Student: What surface does this antibody Fv cover on its target, a HIT family protein from Streptomyces?

Target: MVRSWPDSLAIAPLTAVTAGHTLVIPRIHVADVGVDPAVSAATMRRAAELASEIGSCNIITSRGELATQSVFHLHLHVLPRRPQDGLALPWSSGSGEWMLREKVAGASDIAMPAAFQVLPMG

Starting Fv: VH: QVQLQQSGAELVKPGASVKLSCTPSGFILRYNVMQWVKQRPEQGLEWIGRIEAYVGYAKYDPKFQGKATITADTSSNTAYLQLSSLTSEDTAVYYCASLGLDPETPGSLYYWGQGTTVTVSS VL: DIEMTQSPSSLGVSVGEKVTMSCKSSQNVVSPDFQQNALAWYQQKPGQSPKLLIYWASNRVSGVPDRFTGTGSGTDFTLTISSVKAEDLAVYYCQQSRSGSLTFGAGTKLELK

Tutor: The heavy chain (HC) covers loops bearing His29, Arg63, Glu65 and Phe72. The light chain (LC) reaches Ser70, Val71, His75 and a hydrophobic patch around Ile11 and Leu23. Residues without HC or LC are the target's, and numbering is sequential along each chain. All structures here are models, and all binding outcomes are predictions drawn from them.

Student: How does HC Tyr31→Ser/HC Leu101→Ile/HC Pro106→Asp/LC Phe34→Trp fare?

Tutor: It is computed to be unfavorable. The original residues rest against Val35, His29, His73 and the hydrophobic patch, respectively. This candidate has no reliable pose, so its contacts are unknown and the starting design remains the current lead.

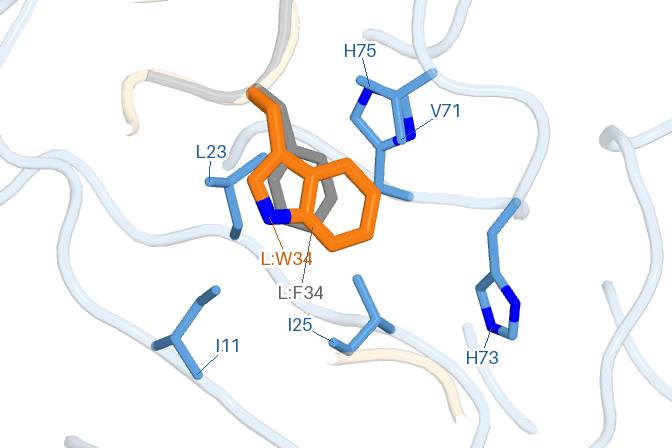
LC Phe34→Trp beside Ile11, Leu23 and Ile25, with the old side chain gray, the new one orange and target residues blue. Only one of the repeated predictions is pictured each time, with dashes for its possible hydrogen bonds; some don't hold up in repeat predictions, and the text doesn't count them.

Student: What about HC Tyr54→Ser/LC Gln35→Gly?

Tutor: This pair is predicted to bind much more tightly and becomes the current lead. HC Ser54 hydrogen-bonds to Arg63, where tyrosine only packed. LC Gly35 gives up packing on Pro13 but extends its backbone hydrogen bonding from Leu14 to Thr15, perhaps through glycine's flexibility. Elsewhere, HC Tyr31 gains a hydrogen bond to Asp36. Either substitution could account for the improvement.

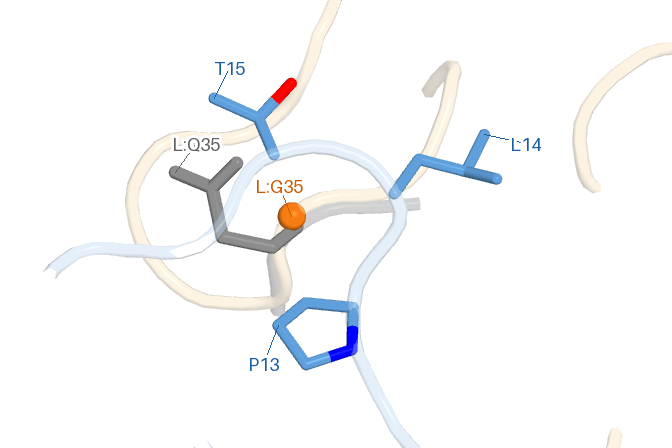
LC Gln35→Gly beside Pro13, Leu14 and Thr15.

Student: And HC Asn32→Lys/HC Leu101→Gln/LC Asp33→Glu/LC Gly100→Phe?

Tutor: It is far inferior by the score. HC Lys32 still bonds to His29, and LC Phe100 adds contact with Glu65, Thr68 and Ser70. However, HC Gln101 loses leucine's packing on His29, and LC Glu33 lacks aspartate's backbone hydrogen bonds to His75 and His77. The longer acid may fit less well, though no substitution is isolated.

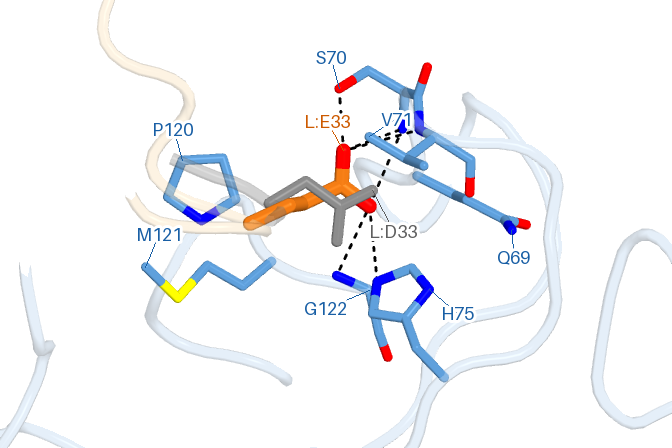
LC Asp33→Glu near Gln69, Ser70, Val71 and His75.

Student: What comes of HC Tyr31→Gly/HC Glu52→Tyr/HC Pro106→Asp/LC Asp33→Ser?

Tutor: Much weaker binding is predicted, with no dependable pose. Replacing HC Glu52 removes a like charge near Glu65, but that residue also bonds to Glu65's backbone. The candidate further gives up HC Tyr31's ring, HC Pro106 against Val71 and His73, and LC Asp33's carboxylate. Any of these losses might matter.

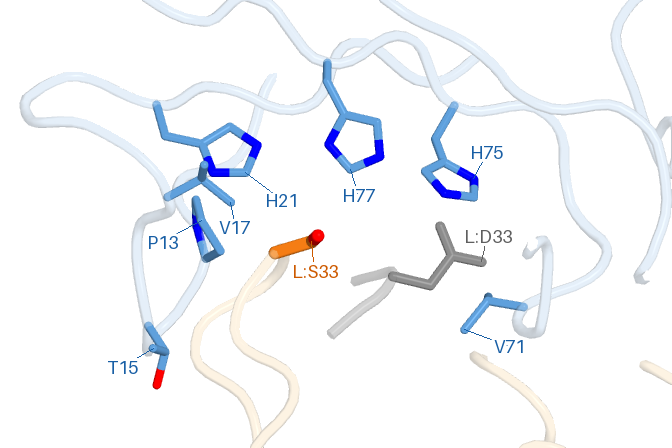
LC Asp33→Ser, laid onto the earlier design's pose, near Val71, His75 and His77.

Student: How about HC Leu99→Asn/HC Pro103→Ala?

Tutor: The score is about level, so the current lead stays. HC Asn99 trades packing on Phe72 for a hydrogen bond to His29. HC Ala103 leaves Leu9, meets Ile25 and bonds backbone to backbone with Arg27. Gains and losses may cancel.

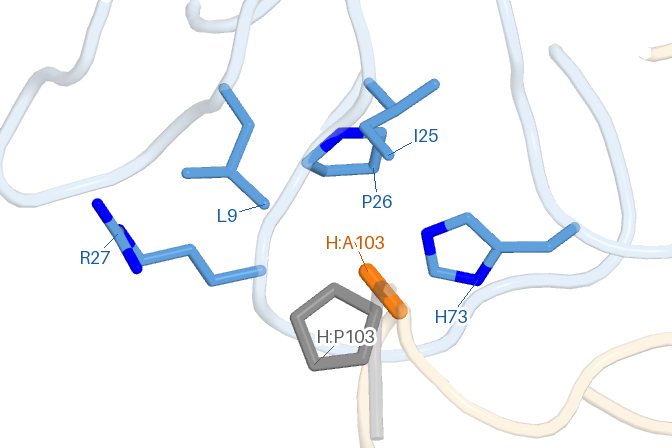
HC Pro103→Ala among Leu9, Ile25, Arg27 and His73.

Student: What does HC Pro103→Ile/LC Gly35→Gln do?

Tutor: It is computed to be strongly unfavorable. HC Ile103 keeps Leu9 and His73, adds Ile25 and bonds to Arg27's backbone. The restored LC Gln35 contacts Pro13, Leu14 and Thr15, while neighboring LC Phe34 loses Leu23. These contacts hardly explain so large a drop, but it fits a preference for glycine at LC 35.

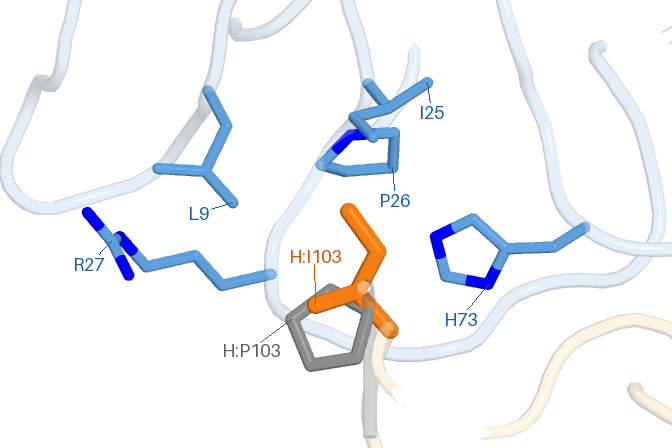
HC Pro103→Ile among Leu9, Ile25, Arg27 and His73.

Student: And HC Val33→Tyr/HC Leu101→Tyr/LC Gln36→Ile/LC Gly100→Tyr?

Tutor: This candidate is predicted to bind far more weakly. In the current lead, HC Val33 lies against Phe72 and HC Leu101 against His29, while the LC positions only graze the target. The added rings may crowd the interface, but no trustworthy pose emerges to confirm that.

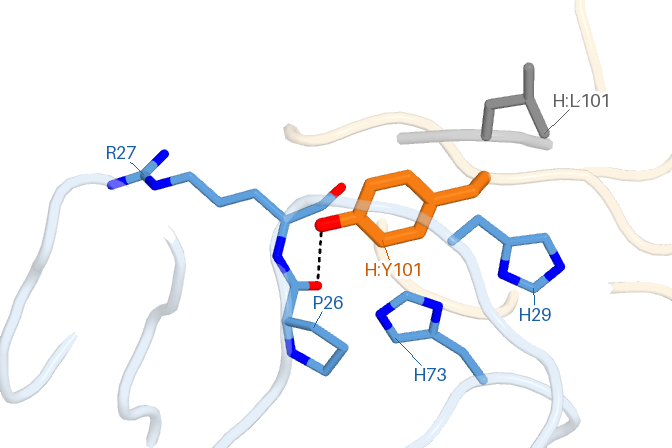
HC Leu101→Tyr near Pro26, Arg27, His29 and His73.

Student: Where does HC Val33→Leu/HC Ser54→Trp land?

Tutor: Far below the current lead by the score, and its placement is uncertain. Leucine enlarges the side chain facing Phe72, and tryptophan removes the hydroxyl that bonds to Arg63. Both sites may prefer compact residues.

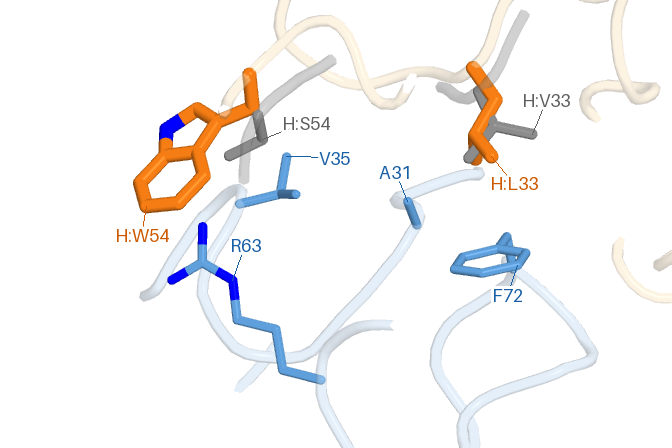
HC Ser54→Trp/HC Val33→Leu near Arg63 and Phe72.

Student: What happens with HC Tyr31→Phe/LC Val30→Pro?

Tutor: The computed effect is very unfavorable. HC Phe31 preserves the packing on Val30, Val35 and Asp36 but has no hydroxyl to bond with Asp36. LC Pro30 loses valine's faint contact with Thr15, and nearby LC Asp33 loses its backbone bonds to His75 and His77. The missing hydroxyl, a loop reshaped by proline, or both could be responsible.

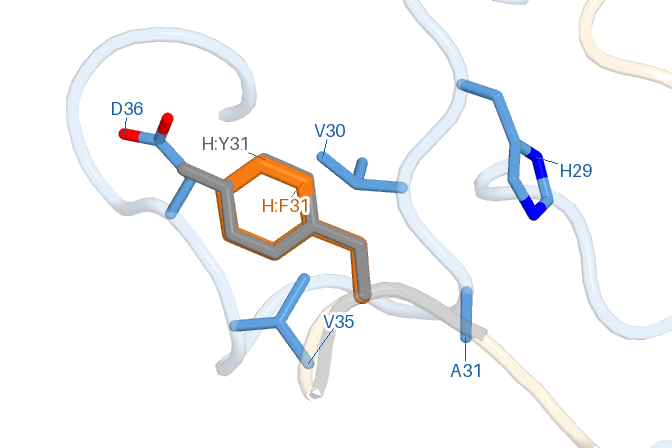
HC Tyr31→Phe beside target Val30, Val35 and Asp36.

Student: And LC Asp33→Phe/LC Phe34→Leu?

Tutor: It is predicted to bind much more weakly and yields no convincing pose. Phenylalanine cannot reproduce aspartate's side-chain hydrogen bonds to Ser70, Val71 and His75, and leucine may fill the hydrophobic patch less fully than the ring does.

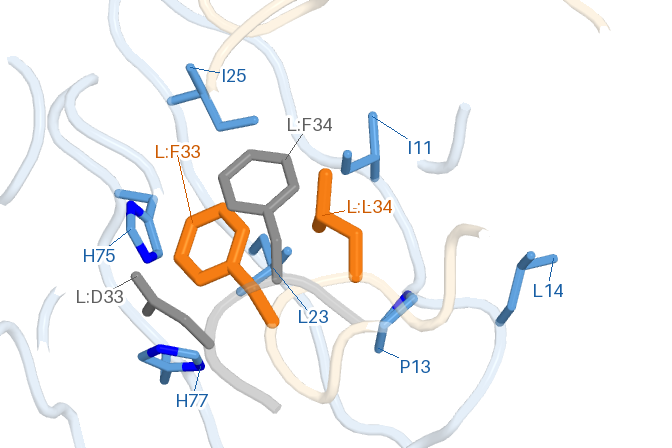
LC Asp33→Phe/LC Phe34→Leu, laid onto the earlier design's pose, near Ile11, Leu23 and His75.

Student: How does HC Val55→Thr/HC Gly100→Ser/HC Gly107→Asn/LC Ser31→Asn fare?

Tutor: It is superior by the score and becomes the current lead. HC Asn107 settles against Val71 and LC Asn31 hydrogen-bonds to Ser70, where their predecessors made only glancing contact. LC Asp33 gains another link to Ser70 while losing its backbone bond to His75. HC Thr55 loosens valine's contact with Arg63, and HC Ser100, like glycine, just brushes His29. A closer fit around Ser70 and Val71 plausibly helps, but the credit belongs to the set.

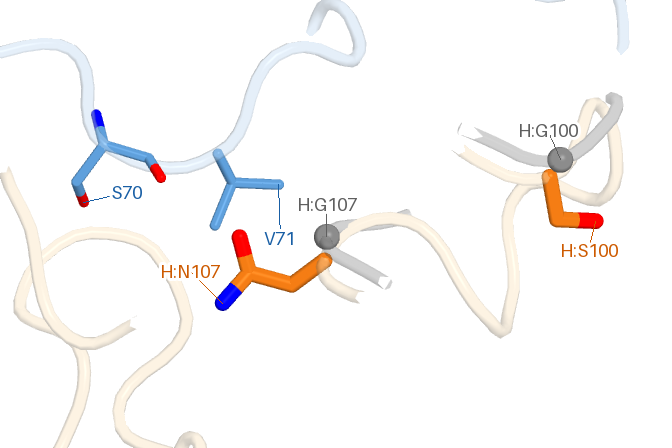
HC Gly107→Asn/HC Gly100→Ser, with Ser70 and Val71.

Student: What about HC Leu99→Pro/LC Val61→Ala?

Tutor: Predicted binding is essentially unchanged, and the current lead is kept. HC Pro99 drops the Phe72 contact, while LC 61 has no lasting contact with either side chain. Together with the asparagine result, this suggests that leucine at HC 99 is dispensable.

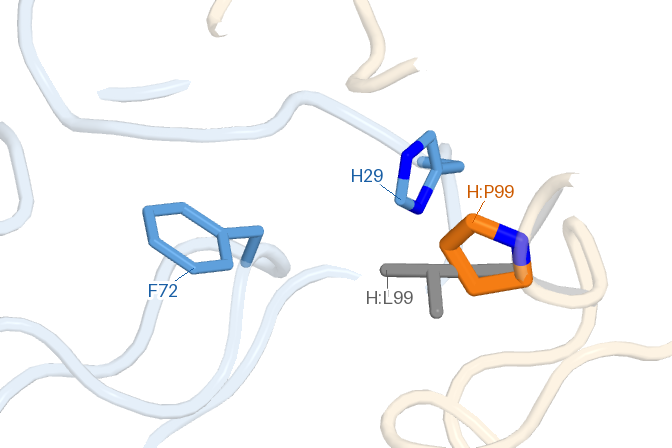
HC Leu99→Pro near His29 and Phe72.

Student: And HC Tyr57→Ser/LC Phe34→Tyr?

Tutor: That is computed to be highly unfavorable. HC Ser57 loses tyrosine's packing on Leu66, and HC Glu52 lets go of Gly64 and Glu65 and comes close to the like-charged Asp32. LC Tyr34 keeps phenylalanine's contacts and adds Ile25, yet brings a hydroxyl to a largely nonpolar site. Either substitution could be costly.

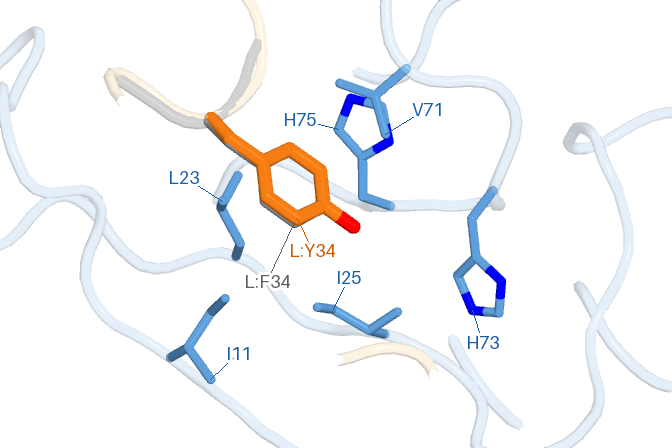
LC Phe34→Tyr among Ile11, Leu23, Ile25, Val71 and His75.

Student: How does HC Asn32→Lys/HC Lys59→Gly/HC Pro103→Glu/LC Gly35→Tyr compare?

Tutor: By the score it is greatly inferior. HC Lys32 keeps a bond to His29, but HC Gly59 forfeits the salt bridge to Glu65. HC Glu103 forms one with Arg27 while leaving Ile25 and His73. LC Tyr35 reaches Pro13, Val17, His21 and His77, and its backbone bonds to Leu14 instead of Thr15. The new contacts apparently fail to offset the losses.

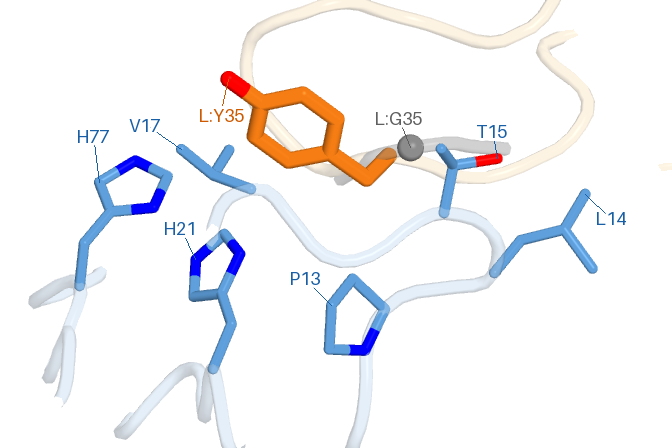
LC Gly35→Tyr near Pro13, Leu14, Thr15, Val17, His21 and His77.

Student: Which design is best overall?

Tutor: The one carrying HC Tyr54→Ser/HC Val55→Thr/HC Gly100→Ser/HC Gly107→Asn/LC Ser31→Asn/LC Gln35→Gly. It is predicted to bind much more tightly than the start, with a confidently modeled interface.

Final Fv: VH: QVQLQQSGAELVKPGASVKLSCTPSGFILRYNVMQWVKQRPEQGLEWIGRIEASTGYAKYDPKFQGKATITADTSSNTAYLQLSSLTSEDTAVYYCASLSLDPETPNSLYYWGQGTTVTVSS VL: DIEMTQSPSSLGVSVGEKVTMSCKSSQNVVNPDFGQNALAWYQQKPGQSPKLLIYWASNRVSGVPDRFTGTGSGTDFTLTISSVKAEDLAVYYCQQSRSGSLTFGAGTKLELK

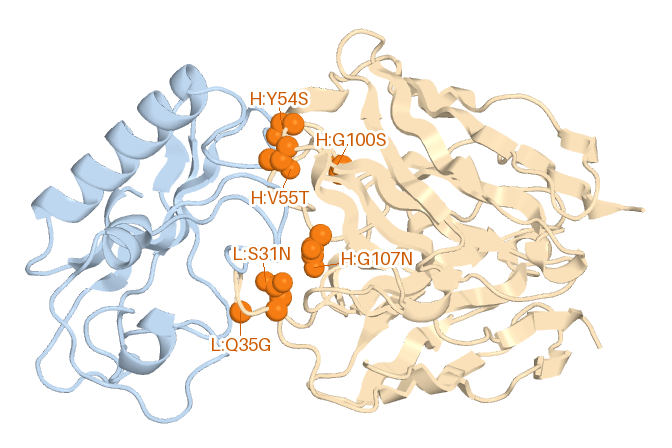
The final complex, target pale blue and binder pale orange, with side chains that differ from the start as orange spheres.

Student: So what does this target want from a binder?

Tutor: In the light chain, the predictions favor a short acid at LC 33 against Ser70, Val71 and His75, phenylalanine at LC 34 on the hydrophobic patch, and glycine at LC 35 beside Thr15. Asparagines at LC 31 and HC 107 suit Ser70 and Val71.

In the heavy chain, they favor tyrosines at HC 31 by Asp36 and HC 57 by Leu66, a small hydroxyl at HC 54 by Arg63, and positive charges from HC Arg50 and HC Lys59 facing Glu65. HC Val33, HC Leu101 and HC Pro106 supply compact nonpolar contacts with Phe72, His29 and His73. HC 99 appears tolerant.

They disfavor candidates that add bulk at HC 33, HC 54 or LC 35, or replace LC Asp33 or LC Phe34, and extra contacts alone promise no gain. Because every substitution came with others, each preference remains an inference.